Q: The target is an antibiotic biosynthesis monooxygenase from Micromonospora: MSDQRARVVFLVRVPVPRTEQFLAAYEEVRHLVADGVPGHVVDQVCRSSTDPEQWLITSEWASLADFEAWERTPEHRDLVRPMRECFTDARSLRFHIHAQTPAFAAG

The starting nanobody, numbered sequentially along its chain, is: QLQLVESGGGLVQAGGSLRLSCTASGFSFRMGWFRQGPGKEREFVASIDLQDGSTYYADSVKGRFTISRDNAKNTLYLQMNSLKSEDTAVYYCAASWPTTPRYYYEPEIYDYWGKGTRVTVSS

Co-folded model of the target and the binder:
């Protein structure tokens, strides 16, 4: 209502030989972000079903401003550098979430 | 590990032109040029957003300098025309992974820096 939630998308390419390196670096990033960054809601890494080098990293934030504040920090820069150095290409997209169904509880 | 190597600096007379080049060993979301004159703080010159091609310039260089990129060669250029003595500086290539808009002029957003190339403009 007062703040519109945001969806941040990174479409990244990772050579197959770097897959384990990339995923290990992502694990460091997601745990630290989930525990301590204001506004962070959820993070997912997804592999393309047809192209083994194509990945999606997507996250939801309480607001786009929260993501932008985090992205500017030296802590973010240092934390994500090993992951980003696995990429041969990347595209970044940012959205305001206009509508969403309720999350489904397992069971 | 992204490495940036500048070239193209040198001595030029006022009113002349130079083209600076910067080769990168990897990709980034934004690249730019900063400069530092003798005894002065580093200042923003120009940047380009590599996703949409948007360009930004310091007021002191607008209309005289043009930033561009050769995507195939992963090379950034700065075409400098109508050079003035005030343009004398070491020029640094910089690259950034943060994609946040509106911070293009801030050195803090740039993760990687070249060692610089010297430009001297004589009168």
């Amino acid at each position: 209502m007062s703040d519109q939630r945001a969806r941040v998308v990174f479409l990244v390419r990772v050579p197959v030989p770097r897959t384990e390196q990339f995923l290990a670096a992502y694990e460091e990033v997601r745990h630290l972000v989930a525990d301590g960054v204001p506004g962070h809601v959820v993070d997912q890494v997804c592999r393309s079903s047809t192209d083994p080098e194509q990945w999606l990293i997507t996250s939801e934030w309480a607001s786009l401003a929260d993501f932008e504040a985090w992205e500017r920090t030296p802590e973010h820069r240092d934390l994500v550098r090993p992951m980003r150095e696995c990429f041969t290409d990347a595209r970044s997209l940012r959205f305001h979430i206009h509508a969403q169904t309720p999350a489904f509880a397992a069971g | 590990q992204l490495q940036l190597v500048e070239s193209g600096g040198g001595l030029v007379q006022a009113g002349g032109s130079l083209r600076l080049s910067c080769t990168a060993s990897g990709f980034s979301f934004r690249m730019g040029w900063f400069r530092q004159g003798p005894g002065k703080e580093r200042e923003f010159v120009a940047s380009i957003d590599l996703q949409d091609g948007s360009t930004y310039y310091a007021d002191s260089v607008k209309g005289r300098f043009t930033i561009s990129r050769d995507n195939a060669k992963n090379t950034l250029y700065l075409q400098m025309n109508s050079l003035k003595s005030e343009d004398t500086a070491v020029y640094y290539c910089a690259a950034s992974w943060p994609t946040t808009p509106r911070y293009y002029y801030e050195p803090e957003i740039y993760d990687y820096w070249g060692k610089g190339t010297r430009v001297t403009v004589s009168s």

A: Every structure and binding outcome here comes from computation, not from measurement.

Q: What happens in the first step, with Q51E, Y110E and D111W in the binder?

A: Predicted affinity is much lower. Originally, binder Q51 hydrogen-bonds to the backbone of target S92, D111 forms salt bridges with target R77 and R84, and Y110 has no stable contact. The variant cannot be placed reliably. Losing the salt bridges is a plausible cause, but the three substitutions are not separated.

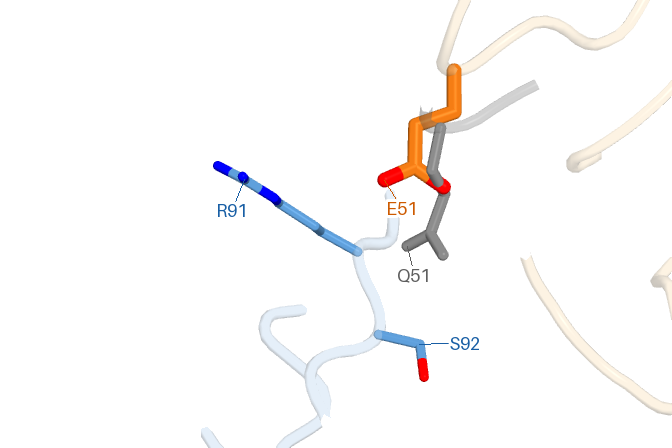
Binder Q51E is shown near target R91 and S92, with the old side chain gray, the new one orange and target residues blue. Each close-up shows one of several predicted models, with close polar atoms joined by dashes; only those that persist from model to model count as bonds in the text.

Q: What about P101R?

A: It is disfavored by the calculation. Binder P101 only grazes target R94, and the arginine variant has no dependable pose. Proline restricts the backbone, so its contribution may lie in shaping the loop.

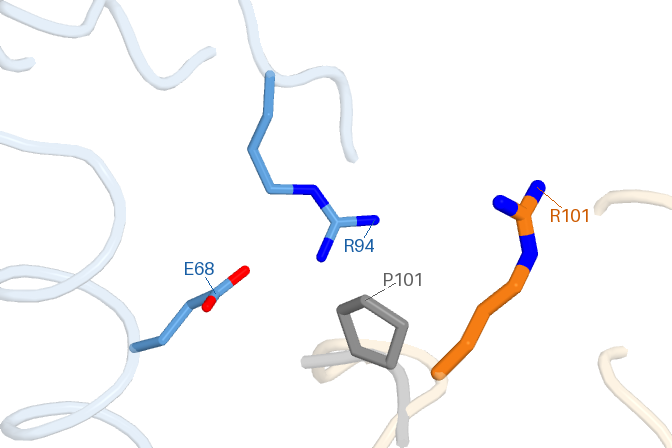
Binder P101R is shown with target E68 and R94.

Q: How does W97H fare?

A: The modelled interface deteriorates. Binder W97 rests against target R84 and F87, whereas with histidine the binding arrangement is uncertain. A smaller, more polar ring probably cannot cover that surface as well.

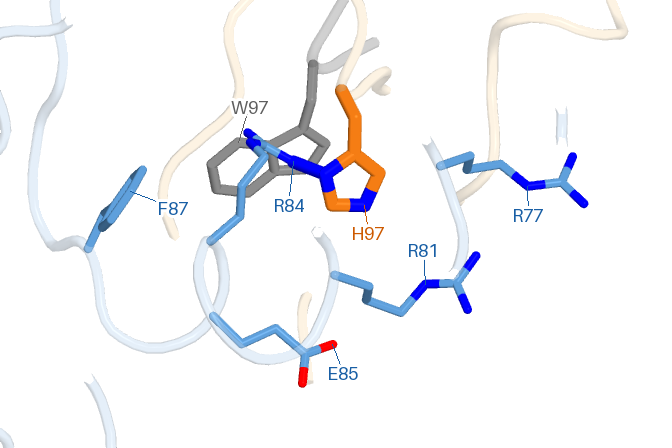
Binder W97H appears beside target R77, R81, R84, E85 and F87.

Q: And D111S?

A: Predicted affinity is lower, so the starting design remains the running best. Binder D111 lies against target R77 and pairs with the charges of R77 and R84. No trustworthy pose emerges with serine, whose neutral hydroxyl cannot form salt bridges. This suggests that the negative charge matters.

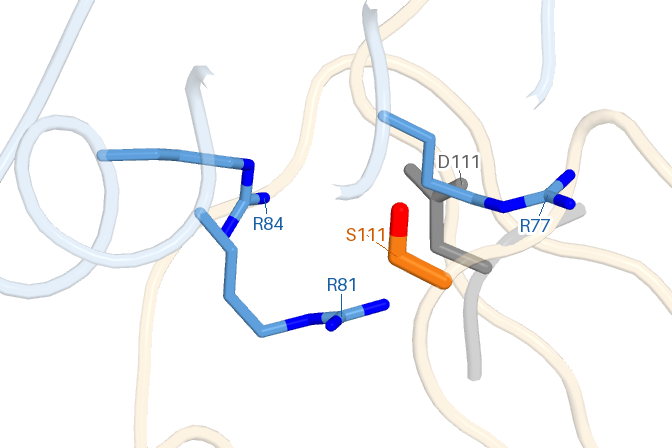
Binder D111S is shown with target R77, R81 and R84.

Q: What comes of combining M31R, P98F and T100S?

A: The modelled interface improves, and all three carry forward into the running best. Binder F98 keeps the proline's contact with target E71 and also reaches R72, while binder T99 gains packing against target F10 and E71. Binder S100 still touches target E68 and bonds to E71 through its backbone, but lacks the threonine's side-chain hydrogen bond. Position 31 makes no lasting contact before or after. No single substitution can take the credit from this step.

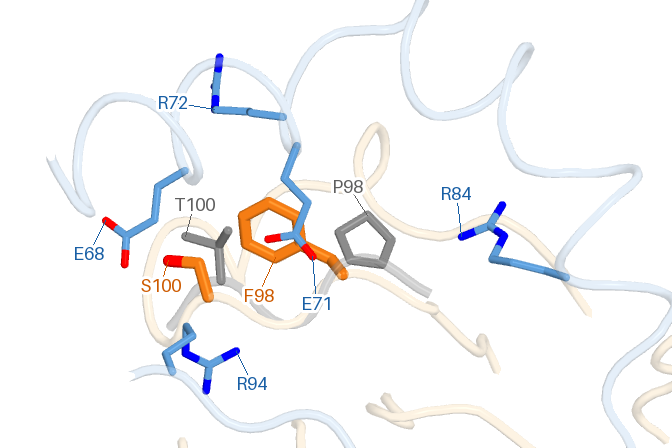
Binder T100S and P98F appear with target E68, E71, R72, R84 and R94.

Q: What does F98D do to that design?

A: It lowers predicted affinity. Binder D98 still touches target E71 but gives up R72, and binder T99 loses its added packing. The aspartate puts a negative charge close to that of E71, so repulsion likely contributes.

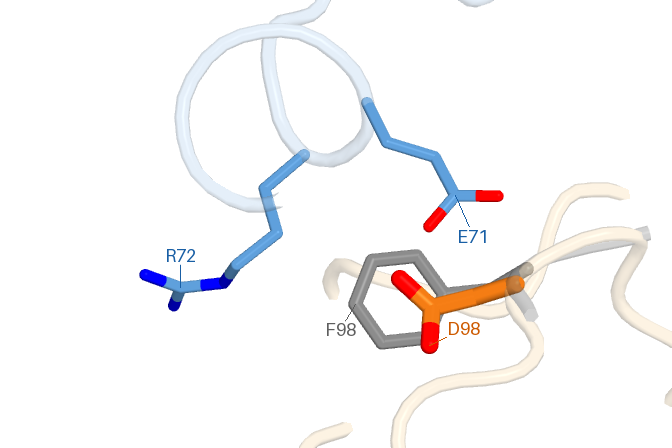
Binder F98D is shown beside target E71 and R72.

Q: And the reversal S100T?

A: The calculation favors it, making the running best the starting design plus M31R and P98F. Binder T100 regains its side-chain hydrogen bond to target E71, although binder T99 stops packing against that residue. Serine also has a hydroxyl, so threonine's extra methyl group may help by holding it in a suitable orientation.

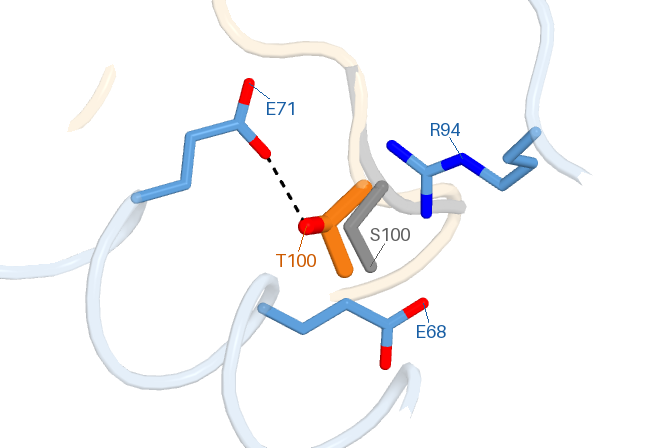
Binder S100T appears with target E68, E71 and R94.

Q: What is the result of D111K?

A: Predicted affinity is far lower. The binder's aspartate bridges to target R77 and R84, and the lysine variant finds no convincing placement. A positive side chain would be expected to repel those arginines, which fits a heavier penalty than serine incurs.

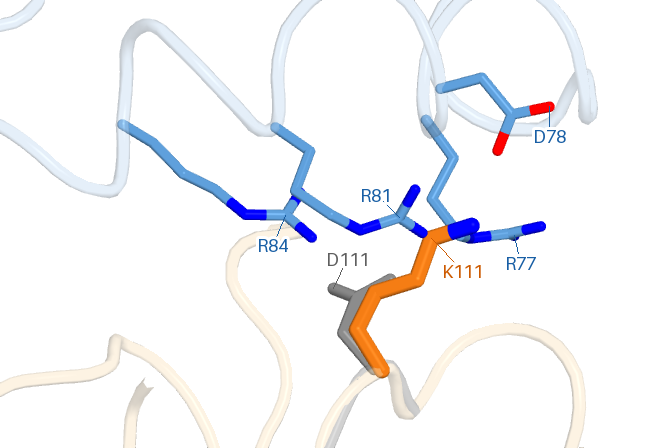
Binder D111K, laid onto the earlier design's pose, is shown with target R77, D78, R81 and R84.

Q: How about P101Y?

A: The modelled interface deteriorates. Binder P101 only brushes target E68 and R94, and tyrosine makes no consistent contact, so the contacts explain little. With both arginine and tyrosine disfavored, a role for proline in loop shape is a reasonable inference.

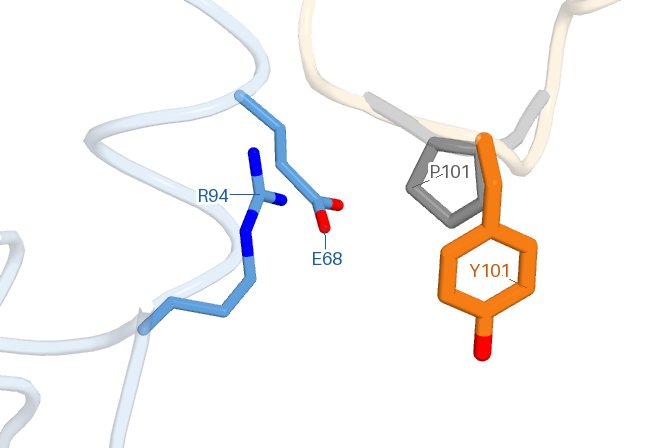
Binder P101Y is shown near target E68 and R94.

Q: What follows from F27L, T100K and E108Y together?

A: They are strongly disfavored by the calculation. In the running best, binder F27 sits against target A90, T100 hydrogen-bonds to target E71, and the backbone of E108 bonds to target R77. The variant's pose is too uncertain to read. Lysine lacks the hydroxyl that seems useful at position 100, but any of the three could be responsible.

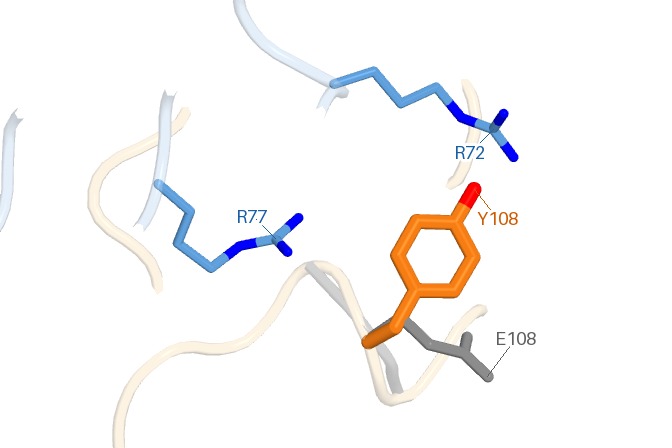
Binder E108Y, overlaid on the earlier design's pose, appears with target R72 and R77.

Q: And F98I, Y103R and D111N?

A: Predicted affinity is much lower. Beforehand, binder F98 and Y103 both lean on target R72, and D111 holds its salt bridges. Afterward, no reliable complex is predicted. Asparagine removes the negative charge, and the new arginine could repel target R72, though neither effect is isolated.

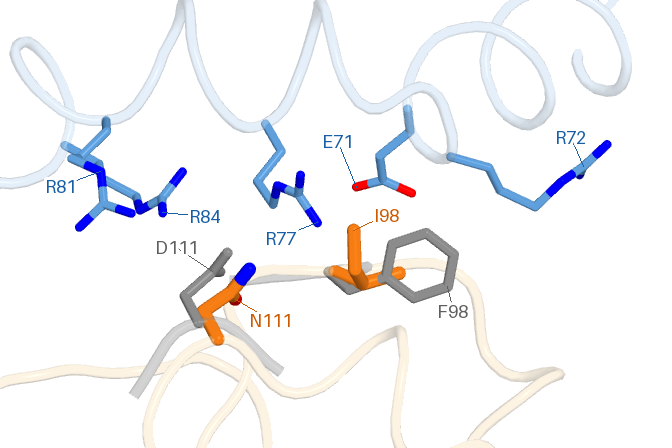
Binder D111N and F98I are shown with target E71, R72, R77, R81 and R84.

Q: What does F98V give on its own?

A: Predicted affinity is higher, and V98 joins the running best. The valine keeps contact with target E71 but no longer reaches R72. Binder Y103 gains a hydrogen bond to the backbone of target E68, while the backbone of binder T99 loses one to target R94. A compact nonpolar side chain may let the loop settle more favorably. The similar isoleucine appears only alongside other substitutions, so its own effect is unknown.

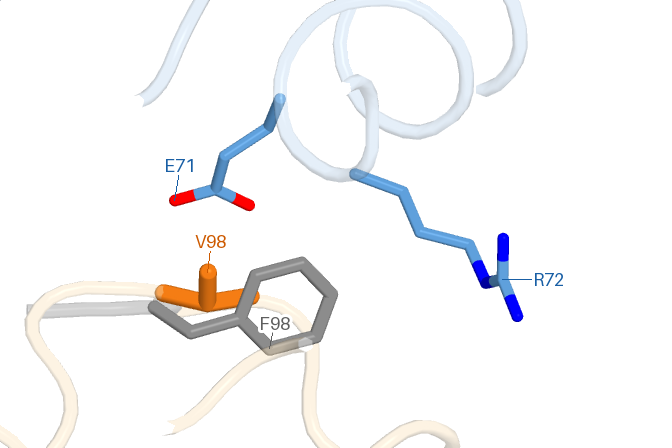
Binder F98V appears beside target E71 and R72.

Q: How do Q51N, R102G and I109V fare?

A: The modelled interface deteriorates sharply. Binder N51 keeps the bond to the backbone of target S92 but loses contact with R91. Glycine removes the salt bridge from binder R102 to target E68, and position 109 stays marginal. Binder V98 and T99 lose packing against target E71 and F10 respectively, and binder Y103 loses its new bond, although T99 regains its backbone bond to target R94. The lost charge and a more flexible loop could both contribute.

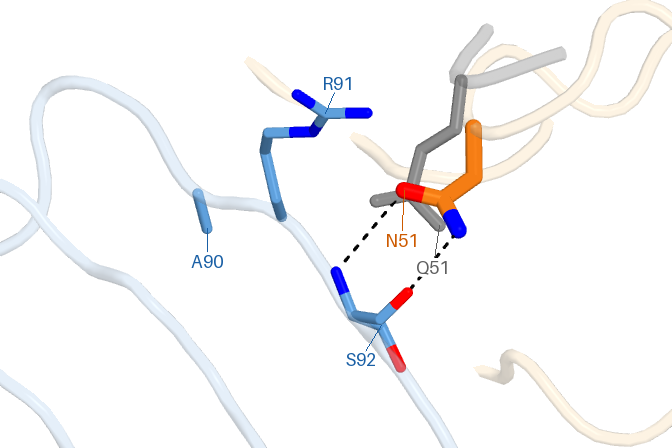
Binder Q51N is shown with target A90, R91 and S92.

Q: What if Q51N and R102G come with W97F instead?

A: That combination is disfavored by the calculation. Binder N51 keeps the glutamine's contacts this time, but F97 touches only target R84, where tryptophan also covers F87 and A90. The salt bridge to target E68 disappears again, with the same changes at binder V98, T99 and Y103. That repetition points to the shared substitutions, plausibly the nearby R102G, without separating them.

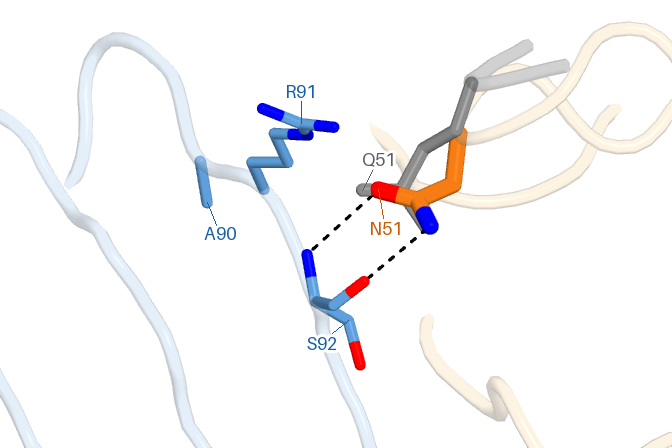
Binder Q51N in this combination appears near target A90, R91 and S92.

Q: What about T100H?

A: Predicted affinity is far lower. In the running best, binder T100 hydrogen-bonds to target E71 and R94. Histidine gives those bonds up for one to target E68. Binder T99 also loses its contact with target F10 and its bond to R94, and binder R102 loses its salt bridge. The ring is probably too bulky for this polar network.

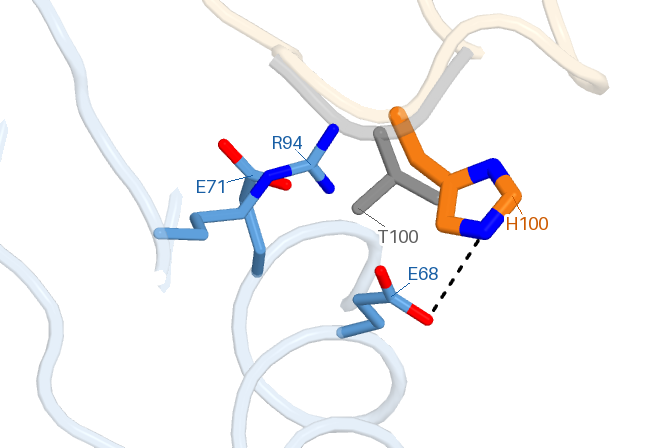
Binder T100H is shown with target E68, E71 and R94.

Q: What happens with E106R, D111I and Y112F?

A: The calculation strongly disfavors them. Binder R106 loses the glutamate's salt bridge to target R72. Binder I111 still touches target R77 but forfeits the bridges to R77, R81 and R84. Binder F112 now rests on target R81, and binder W97 trades target F87 for R81 and E85. The added packing apparently cannot make up for the missing charge pairs.

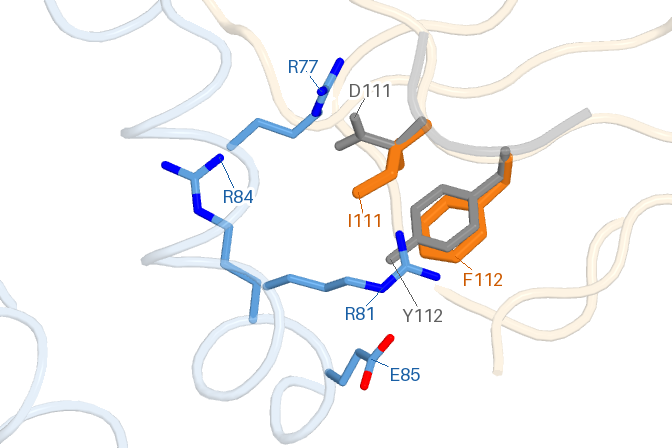
Binder D111I and Y112F appear with target R77, R81, R84 and E85.

Q: And Q51Y?

A: The modelled interface deteriorates. Binder Q51 lies against target R91 and S92 and bonds to the S92 backbone, whereas tyrosine only skims S92. Binder T99 recovers its backbone bond to target R94 but loses contact with F10. The rigid ring seems unable to reproduce the hydrogen bond that either amide, glutamine or asparagine, can make.

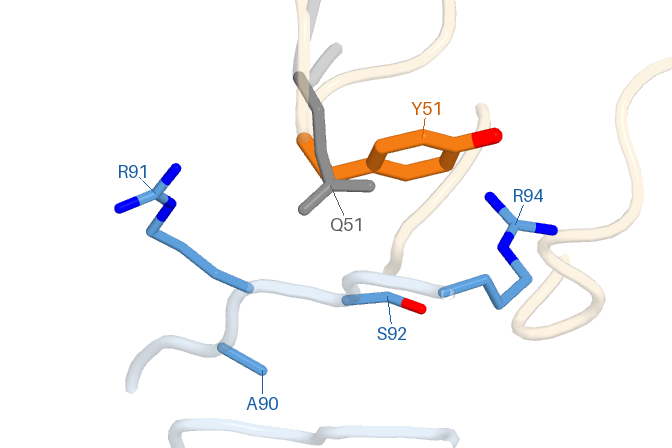
Binder Q51Y is shown near target A90, R91, S92 and R94.

Q: Which design comes out best overall?

A: It is the starting nanobody with M31R and P98V: QLQLVESGGGLVQAGGSLRLSCTASGFSFRRGWFRQGPGKEREFVASIDLQDGSTYYADSVKGRFTISRDNAKNTLYLQMNSLKSEDTAVYYCAASWVTTPRYYYEPEIYDYWGKGTRVTVSS

Its predicted affinity is much higher than that of the starting design, and its interface is modelled with moderate confidence. The contribution of M31R remains unresolved, since it makes no stable contact and is never tried alone.

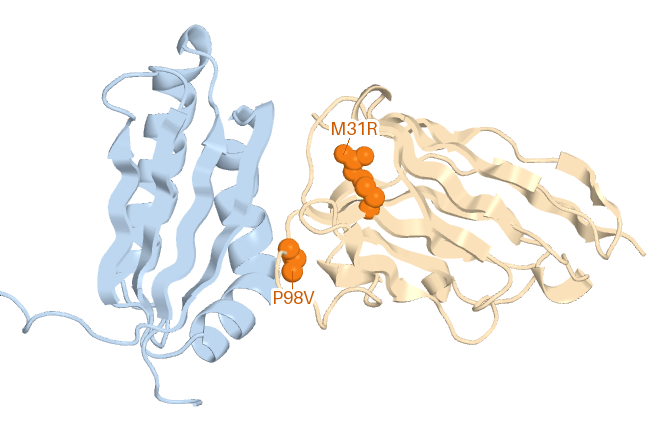
The whole final complex shows the target in pale blue and the binder in pale orange, with side chains that differ from the start as orange spheres.

Q: What does this target want from a binder?

A: The predictions favor complementary charges along the target's helices. The clearest case is binder D111 facing target R77, R81 and R84. Binder E106 pairs with target R72 and binder R102 with target E68, though the evidence for their importance comes only from combined substitutions.

They also favor a compact binder loop around target E71, with a small nonpolar V98, hydrogen-bonding threonines at 99 and 100, and proline at 101. Binder W97 supplies a broad aromatic surface for target R84, F87 and A90, and Q51 offers an amide to the backbone of target S92. Binder F27 and F29 add packing on the target's strands, although neither is tested alone.

The calculation disfavors removing or reversing the charge at binder position 111, placing an acid at 98, shrinking the ring at 97, putting bulky rings at 51 or 100, and exchanging P101 for a large side chain.